Target, the copper chaperone CopZ from Nocardioides: MATTTHTWRVSGMHCTSCSILIDEAVEELDGVTSSTTSLKKKLTTVTLDPAVCEPDRVVDAIRDAGYEATPATEHDLTPTRRSWFRRRATS

Starting design, an 89-residue minibinder: SNAEALLAPMRRVPSVDMLIRIMRRFMDPVRDVMENGPTERPVTPDDVRMMVAASREIGKSVPGGDSERFGRTQRELEDVAREFLRRNQ

A model of the two together, with the target as the first chain:
Amino acid sequence: MATTTHTWRVSGMHCTSCSILIDEAVEELDGVTSSTTSLKKKLTTVTLDPAVCEPDRVVDAIRDAGYEATPATEHDLTPTRRSWFRRRATS
Amino acid sequence: SNAEALLAPMRRVPSVDMLIRIMRRFMDPVRDVMENGPTERPVTPDDVRMMVAASREIGKSVPGGDSERFGRTQRELEDVAREFLRRNQ
């Protein structure tokens, strides 16, 4: 079983309920293992089996729920510690 | 008020089972905040009021065959909400 992870920036979310609604809508799709939506970061991260679920189906599910989804940027995908190596490069 | 911001998306949900899961899943961060304070999934009194209000409005349209199942979850949600609001207001 091979899964891949995909992240989208999502707009139109105003509360934790919105993030839950998105995760439930995405998790209804066949081939999706999990969906985690952060209201704080405005990101939805989905683990799916690409043999069953094309990532574009995730975008459609988010839009059908009433939100907008665009591909995550490099900035969005930076680990929670920003520039961690920058502080440690001189040691 | 932001009740419409949640209500419109919830009206688009295609099944009563999914609505029930959304309500149940919402209770988790609410309980978490009551037990542990600020968490990764923030919940405010307004968020809780919004979910309760949306569930009541949606409940008016739930088909009769599903009305009791929806109502049980709705009552559980309202119990959790009441405790949260008591502690945070």

The site centres on a target helix that presents hydrophobic Ile20 and Leu21 between polar Thr16 and Ser17 and an acidic cluster of Asp23, Glu24, Glu27 and Glu28. The binder's second helix lies along this surface, supported by its first helix and a loop. All structures and binding outcomes described here are computed rather than measured.

## Round 1: Ile22Val and Arg25Lys

Ile22Val and Arg25Lys, in the binder's second helix, leave predicted affinity about the same. Valine keeps isoleucine's contacts with target Ile20, Leu21 and Glu24. Lysine retains the salt bridge to target Glu24 but loses those to Asp23 and Glu27, with no evident net cost for the pair. The starting design remains the current lead.

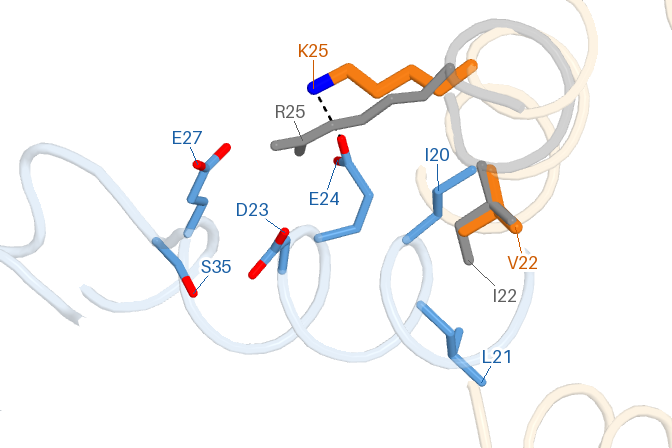
Ile22Val and Arg25Lys near target Ile20, Leu21, Asp23, Glu24 and Glu27, with old side chains gray, new ones orange and target residues blue. These views use one predicted model apiece and draw its polar contacts as dashes; the text follows the consensus of the predictions, so the two can differ.

## Round 2: Asp79Arg

With Asp79Arg in the binder's fourth helix, predicted affinity is much lower. The aspartate has no steady target contact, and the variant cannot be placed reliably on the target. Contacts do not explain this, though reversing the charge might disturb the binder itself.

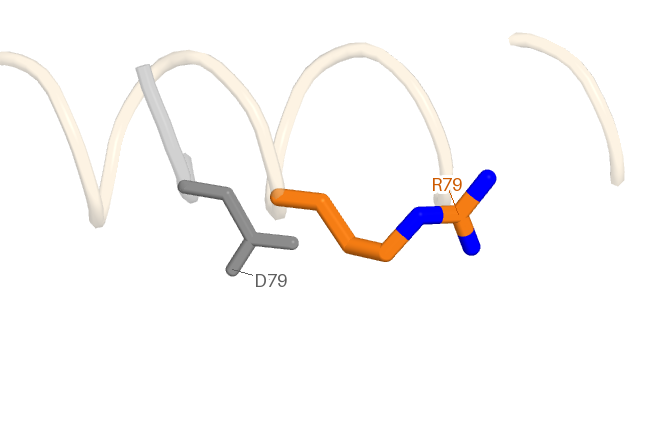
Asp79Arg, with no target residue near enough to be drawn.

## Round 3: Arg41Gln

Arg41Gln, in a binder loop, is expected to give a weaker binder. Arginine only grazes target Thr16, whereas glutamine hydrogen-bonds to the backbone of target Thr37. Elsewhere, binder Met10 gains contact with target Leu21, and binder Arg21 stops packing against target Glu24. The new bond apparently does not repay the accompanying changes.

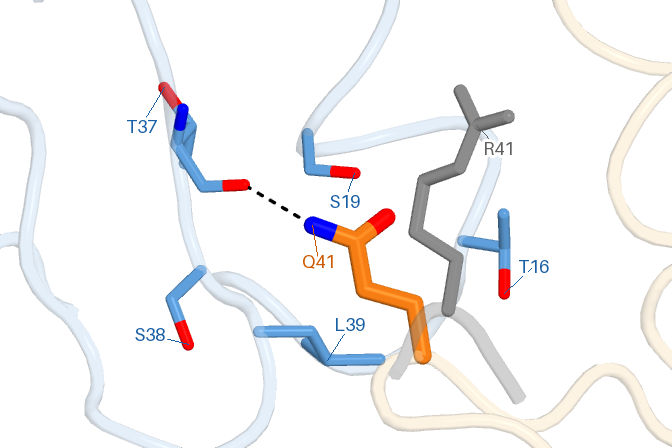
Arg41Gln near target Thr16, Ser19 and Thr37.

## Round 4: Arg12Tyr and Arg21Lys

Combining Arg12Tyr in the binder's first helix with Arg21Lys in its second makes predicted affinity far lower. Tyrosine rests against target Asp64 without arginine's hydrogen bond to that backbone. Lysine keeps the salt bridge to target Glu28 but not to Glu24. Binder Leu6 and Pro9 also lose contact with target Ser17 and Leu21, respectively. Either replacement could be responsible.

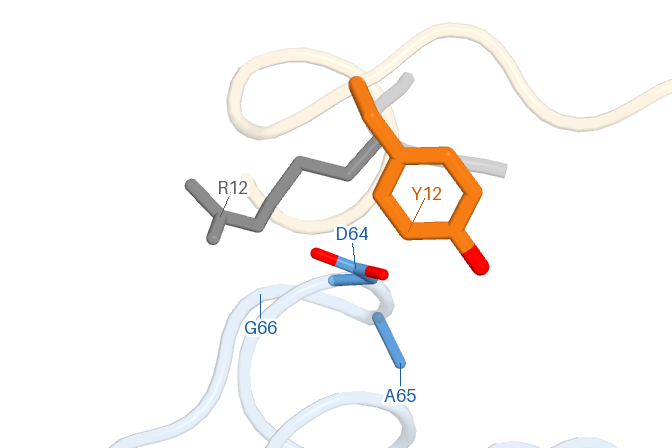
Arg12Tyr near target Asp64, Ala65 and Gly66, with the old binder laid onto the new pose.

## Round 5: Pro29Leu and Arg41Gln

The variant carrying Pro29Leu in the second helix and Arg41Gln in the loop is expected to be a stronger binder, and it becomes the current lead. Proline packs against target Thr16, while leucine only brushes Thr16 and Ile20. Binder Gln41 now hydrogen-bonds to target Ser19, although binder Pro9 and Phe26 lose contact with target Leu21 and Ser17, respectively.

Because Arg41Gln alone is unfavorable, its effect seems to depend on position 29. Proline constrains a helical backbone, and replacing it may let the nearby loop settle differently.

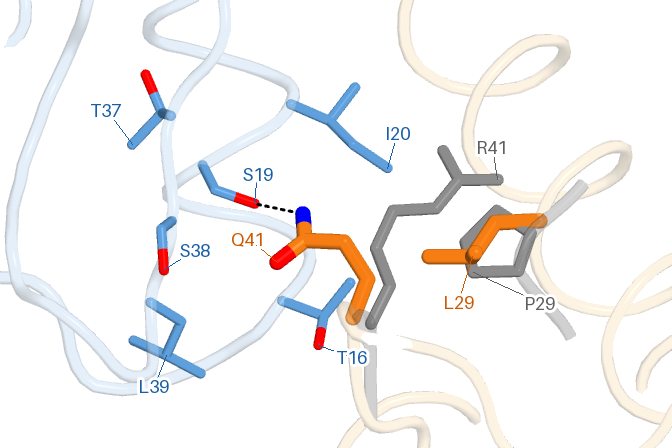
Pro29Leu and Arg41Gln near target Thr16, Ser19, Ile20 and Thr37.

## Round 6: Leu29Arg and Pro42His

Predicted affinity is essentially unchanged by Leu29Arg and Pro42His, and neither is kept. Binder Arg29 packs against target Ile20 and hydrogen-bonds to Ser19, but binder Gln41 loses its own bond to that serine. In the binder loop, histidine scarcely reaches target Thr16, and the backbone hydrogen bond made at Pro42 disappears. The gains and losses plausibly cancel.

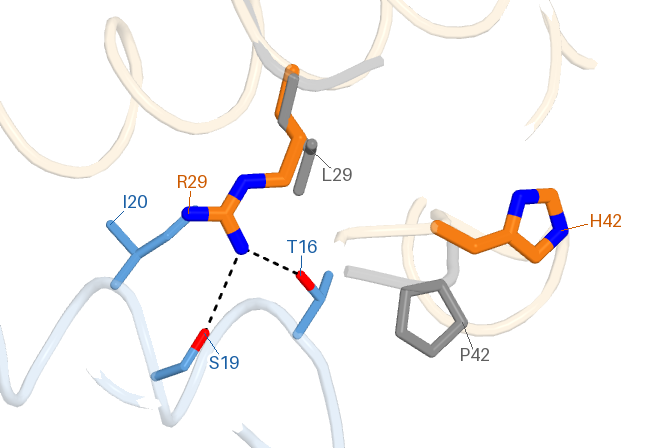
Leu29Arg and Pro42His beside target Thr16, Ser19 and Ile20.

## Round 7: Phe26Tyr and Leu29Ile

Phe26Tyr and Leu29Ile, both in the binder's second helix, yield lower predicted affinity. Tyrosine extends phenylalanine's contact with target Ile20 to Thr16 and Ser17. Isoleucine sits more firmly than leucine on target Thr16 and Ile20, and binder Pro42 reaches target Leu39. These added contacts do not explain the decline; possible costs include burying a hydroxyl and placing a beta-branched residue in a helix.

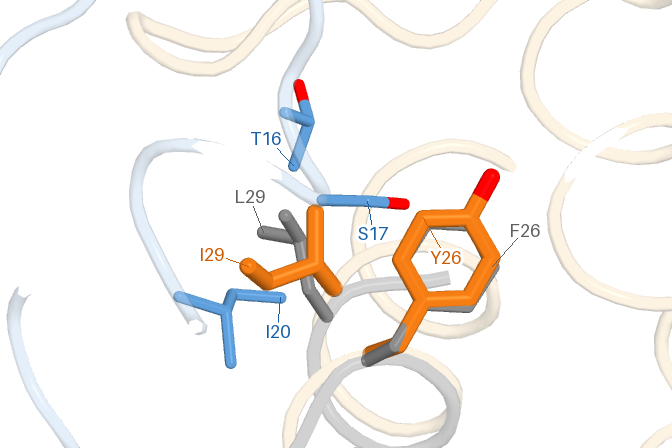
Phe26Tyr and Leu29Ile beside target Thr16, Ser17 and Ile20.

## Round 8: Pro9Val

A weaker binder is expected from Pro9Val, in the first helix. In the current lead, this proline lies against target Tyr67, whereas valine contacts target Leu21 instead. The new hydrophobic contact may be a poor substitute for the one with the aromatic ring.

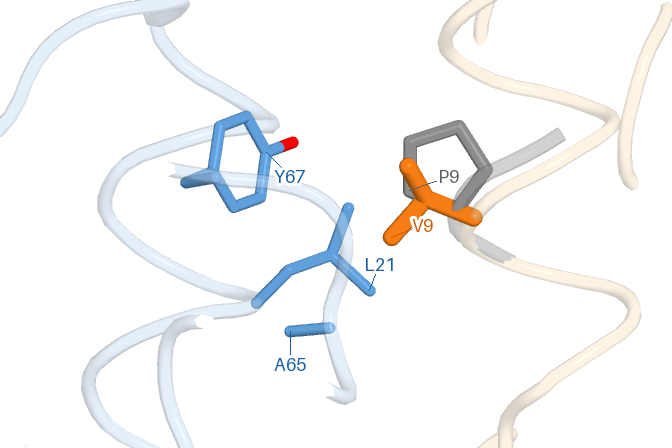
Pro9Val among target Leu21, Ala65 and Tyr67.

## Round 9: Met18His

Predicted affinity is lower with Met18His in the binder's second helix. The flexible methionine spreads across target Glu24, Ala25 and Glu28, while histidine packs against and hydrogen-bonds to Glu28 alone. Broad nonpolar coverage appears to be worth more here than a local polar bond.

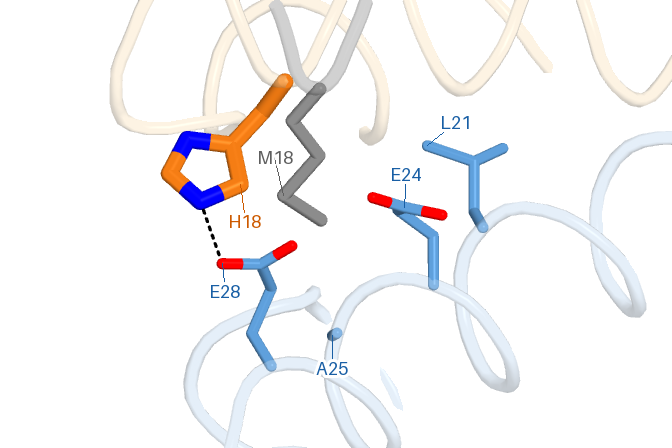
Met18His near target Glu24, Ala25 and Glu28.

## Round 10: Arg21Lys and Met50Glu

Arg21Lys together with Met50Glu, in the third helix, is expected to produce a much weaker binder. Lysine lacks arginine's salt bridges to target Glu24 and Glu28, and glutamate gives up methionine's packing against target Cys15.

Binder Arg11 engages target Asp64 as binder Arg12 loses its bond there, and binder Pro9 and Ile22 leave target Tyr67 and Leu21, respectively. A shorter cation and a charge at a formerly nonpolar contact could both contribute, but their effects are not separated.

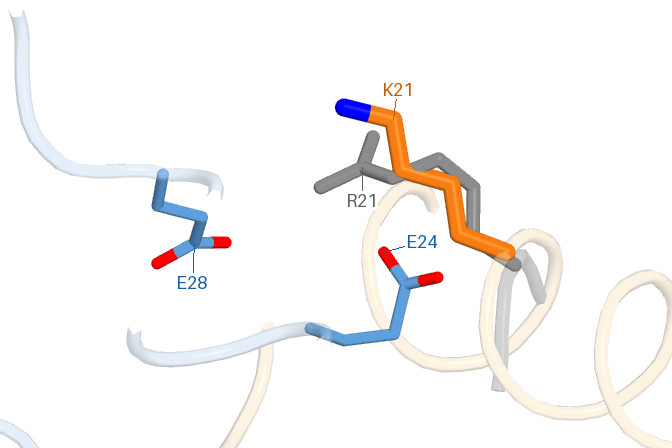
Arg21Lys beside target Glu24 and Glu28.

## Round 11: Arg12Tyr and Met18Ile

Arg12Tyr and Met18Ile bring a far lower predicted affinity. In the current lead, the arginine bonds to the backbone of target Asp64, and the methionine covers target Glu24, Ala25 and Glu28. No dependable arrangement emerges for the variant, so its contacts are unknown. Arg12Tyr also features in the large loss of round 4, which casts suspicion on it without isolating it.

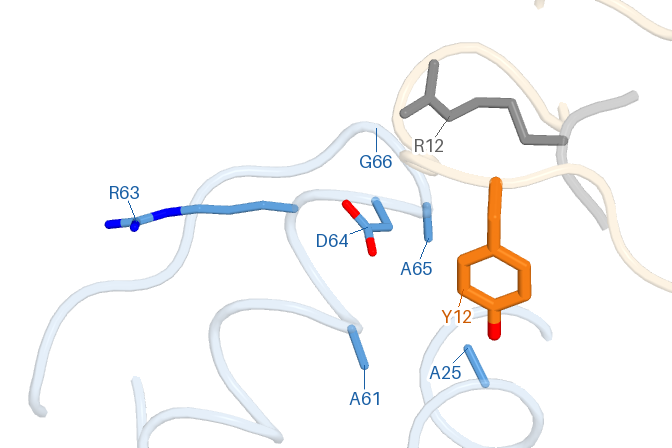
Arg12Tyr near target Arg63, Asp64 and Ala65, with the variant laid onto the earlier design's pose.

## Round 12: Leu29Ala and Gln74Asp

With Leu29Ala and the fourth-helix replacement Gln74Asp, the design is expected to be a far weaker binder. Alanine loses leucine's light touch on target Thr16 and Ile20, while binder position 74 has no steady contact before or after.

Binder Pro9 and Met10 gain contacts at target Gly66 and Ala65, but binder Leu6, Arg12 and Met50 lose their interactions with target Ser17, Asp64 and Cys15, respectively. This suggests a shift of the whole binder, which either replacement might cause.

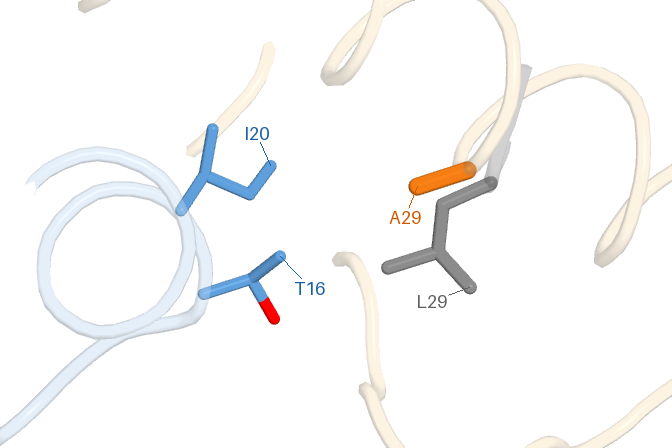
Leu29Ala near target Thr16 and Ile20.

## Round 13: Pro9Trp

Pro9Trp leaves predicted affinity much lower. Tryptophan trades proline's contact with target Tyr67 for packing against Leu21 and Ala65 and a hydrogen bond to the Ala65 backbone. Binder Arg25 also adds interactions with target Asp23 and Ser35. Despite these gains, losing the tyrosine contact and accommodating a bulky ring probably worsen the fit.

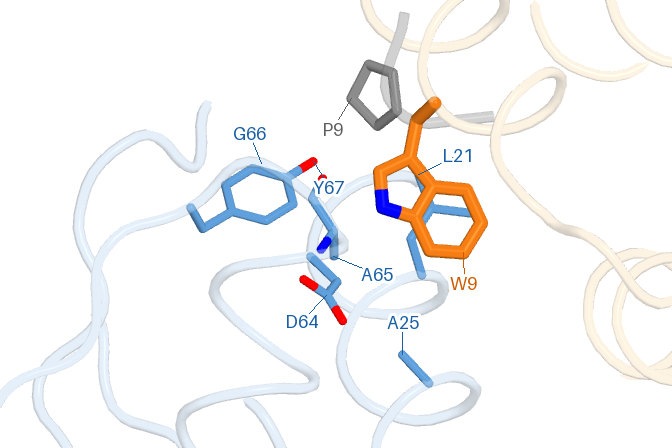
Pro9Trp among target Leu21, Ala65 and Tyr67.

## Round 14: Pro9Asn

Predicted affinity is higher with Pro9Asn, which joins Pro29Leu and Arg41Gln in the current lead. Asparagine preserves the packing against target Tyr67 and adds hydrogen bonds to that residue and to the backbone of target Ala65. Its compact amide seems to satisfy polar groups here while holding the contact that valine and tryptophan lose.

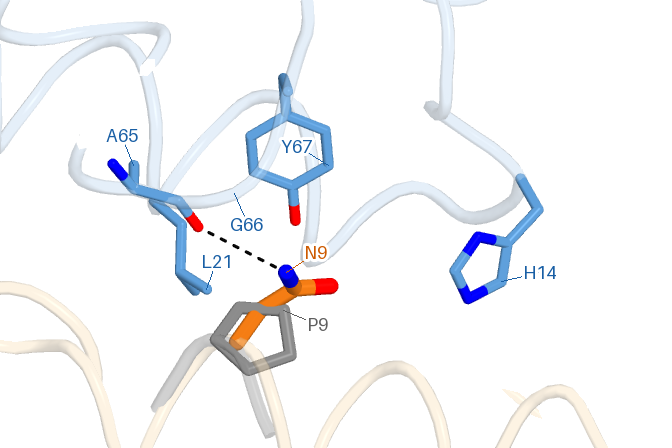
Pro9Asn among target His14, Leu21, Ala65 and Tyr67.

## Round 15: Asn9Tyr and Arg12Phe

A much weaker binder is expected when Asn9Tyr and Arg12Phe are combined in the first helix. The outgoing residues together engage the target stretch from Asp64 to Tyr67, largely through hydrogen bonds. The variant's placement is too uncertain to assign contacts. Large aromatic rings may suit this stretch poorly, and phenylalanine's side chain cannot donate arginine's hydrogen bond.

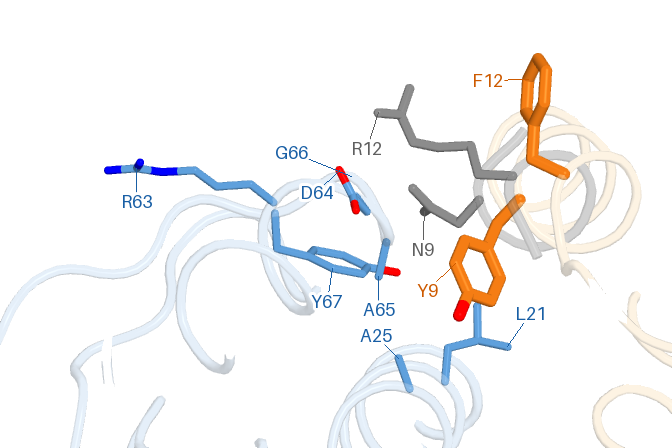
Asn9Tyr and Arg12Phe near target Asp64, Ala65, Gly66 and Tyr67.

## Round 16: Asn9Glu and Arg25Asn

Asn9Glu with Arg25Asn gives far lower predicted affinity, and the complex cannot be modelled with confidence. Glutamate lacks the donor that asparagine offers the target Ala65 backbone. The short, neutral Asn25 of the binder cannot reproduce arginine's salt bridges to target Asp23, Glu24 and Glu27. Both replacements make the binder more negative, which probably disfavors this acidic site.

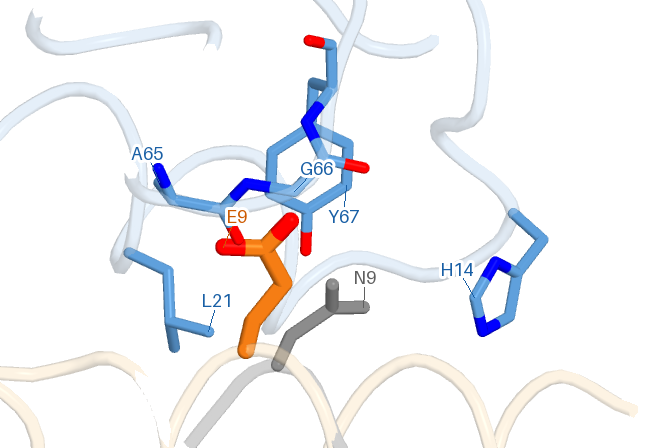
Asn9Glu near target Ala65 and Tyr67, with the variant laid onto the earlier design's pose.

## Final design

The best design is that of round 14, carrying Pro9Asn, Pro29Leu and Arg41Gln. Its predicted affinity is much higher than the starting design's, and its interface is modelled with confidence.

Final sequence: SNAEALLANMRRVPSVDMLIRIMRRFMDLVRDVMENGPTEQPVTPDDVRMMVAASREIGKSVPGGDSERFGRTQRELEDVAREFLRRNQ

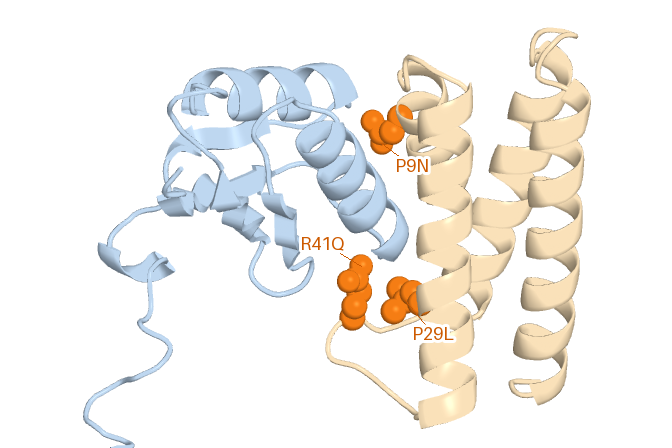
The whole final complex, with the target pale blue, the binder pale orange and side chains that differ from the start as orange spheres.

## What this target wants from a binder

The predictions favor a nonpolar centre, with binder Leu6, Met10, Ile22 and Phe26 covering target Ile20 and Leu21. On either side, binder Met18 lies over target Glu24 and Ala25, and binder Met50 meets target Cys15. Long, positive side chains at binder positions 21 and 25 pair with the acidic cluster. Arginine serves at both, although Arg25Lys is tolerated alongside Ile22Val.

At the edges, the predictions favor well-placed hydrogen bonds. Binder position 9 does best with a small neutral amide reaching target Ala65 and Tyr67, while binder Arg12 donates to the target Asp64 backbone. In the binder loop, Pro42 makes a backbone bond with target Thr16, and Gln41 reaches target Ser19 when accompanied by binder Leu29.

On the binder, the predictions argue directly against valine or tryptophan at 9, histidine at 18 and arginine at 79, despite the last position's lack of steady contact. Aromatic rings at 12, lysine at 21 and added negative charge also look unfavorable, though that evidence comes only from paired replacements.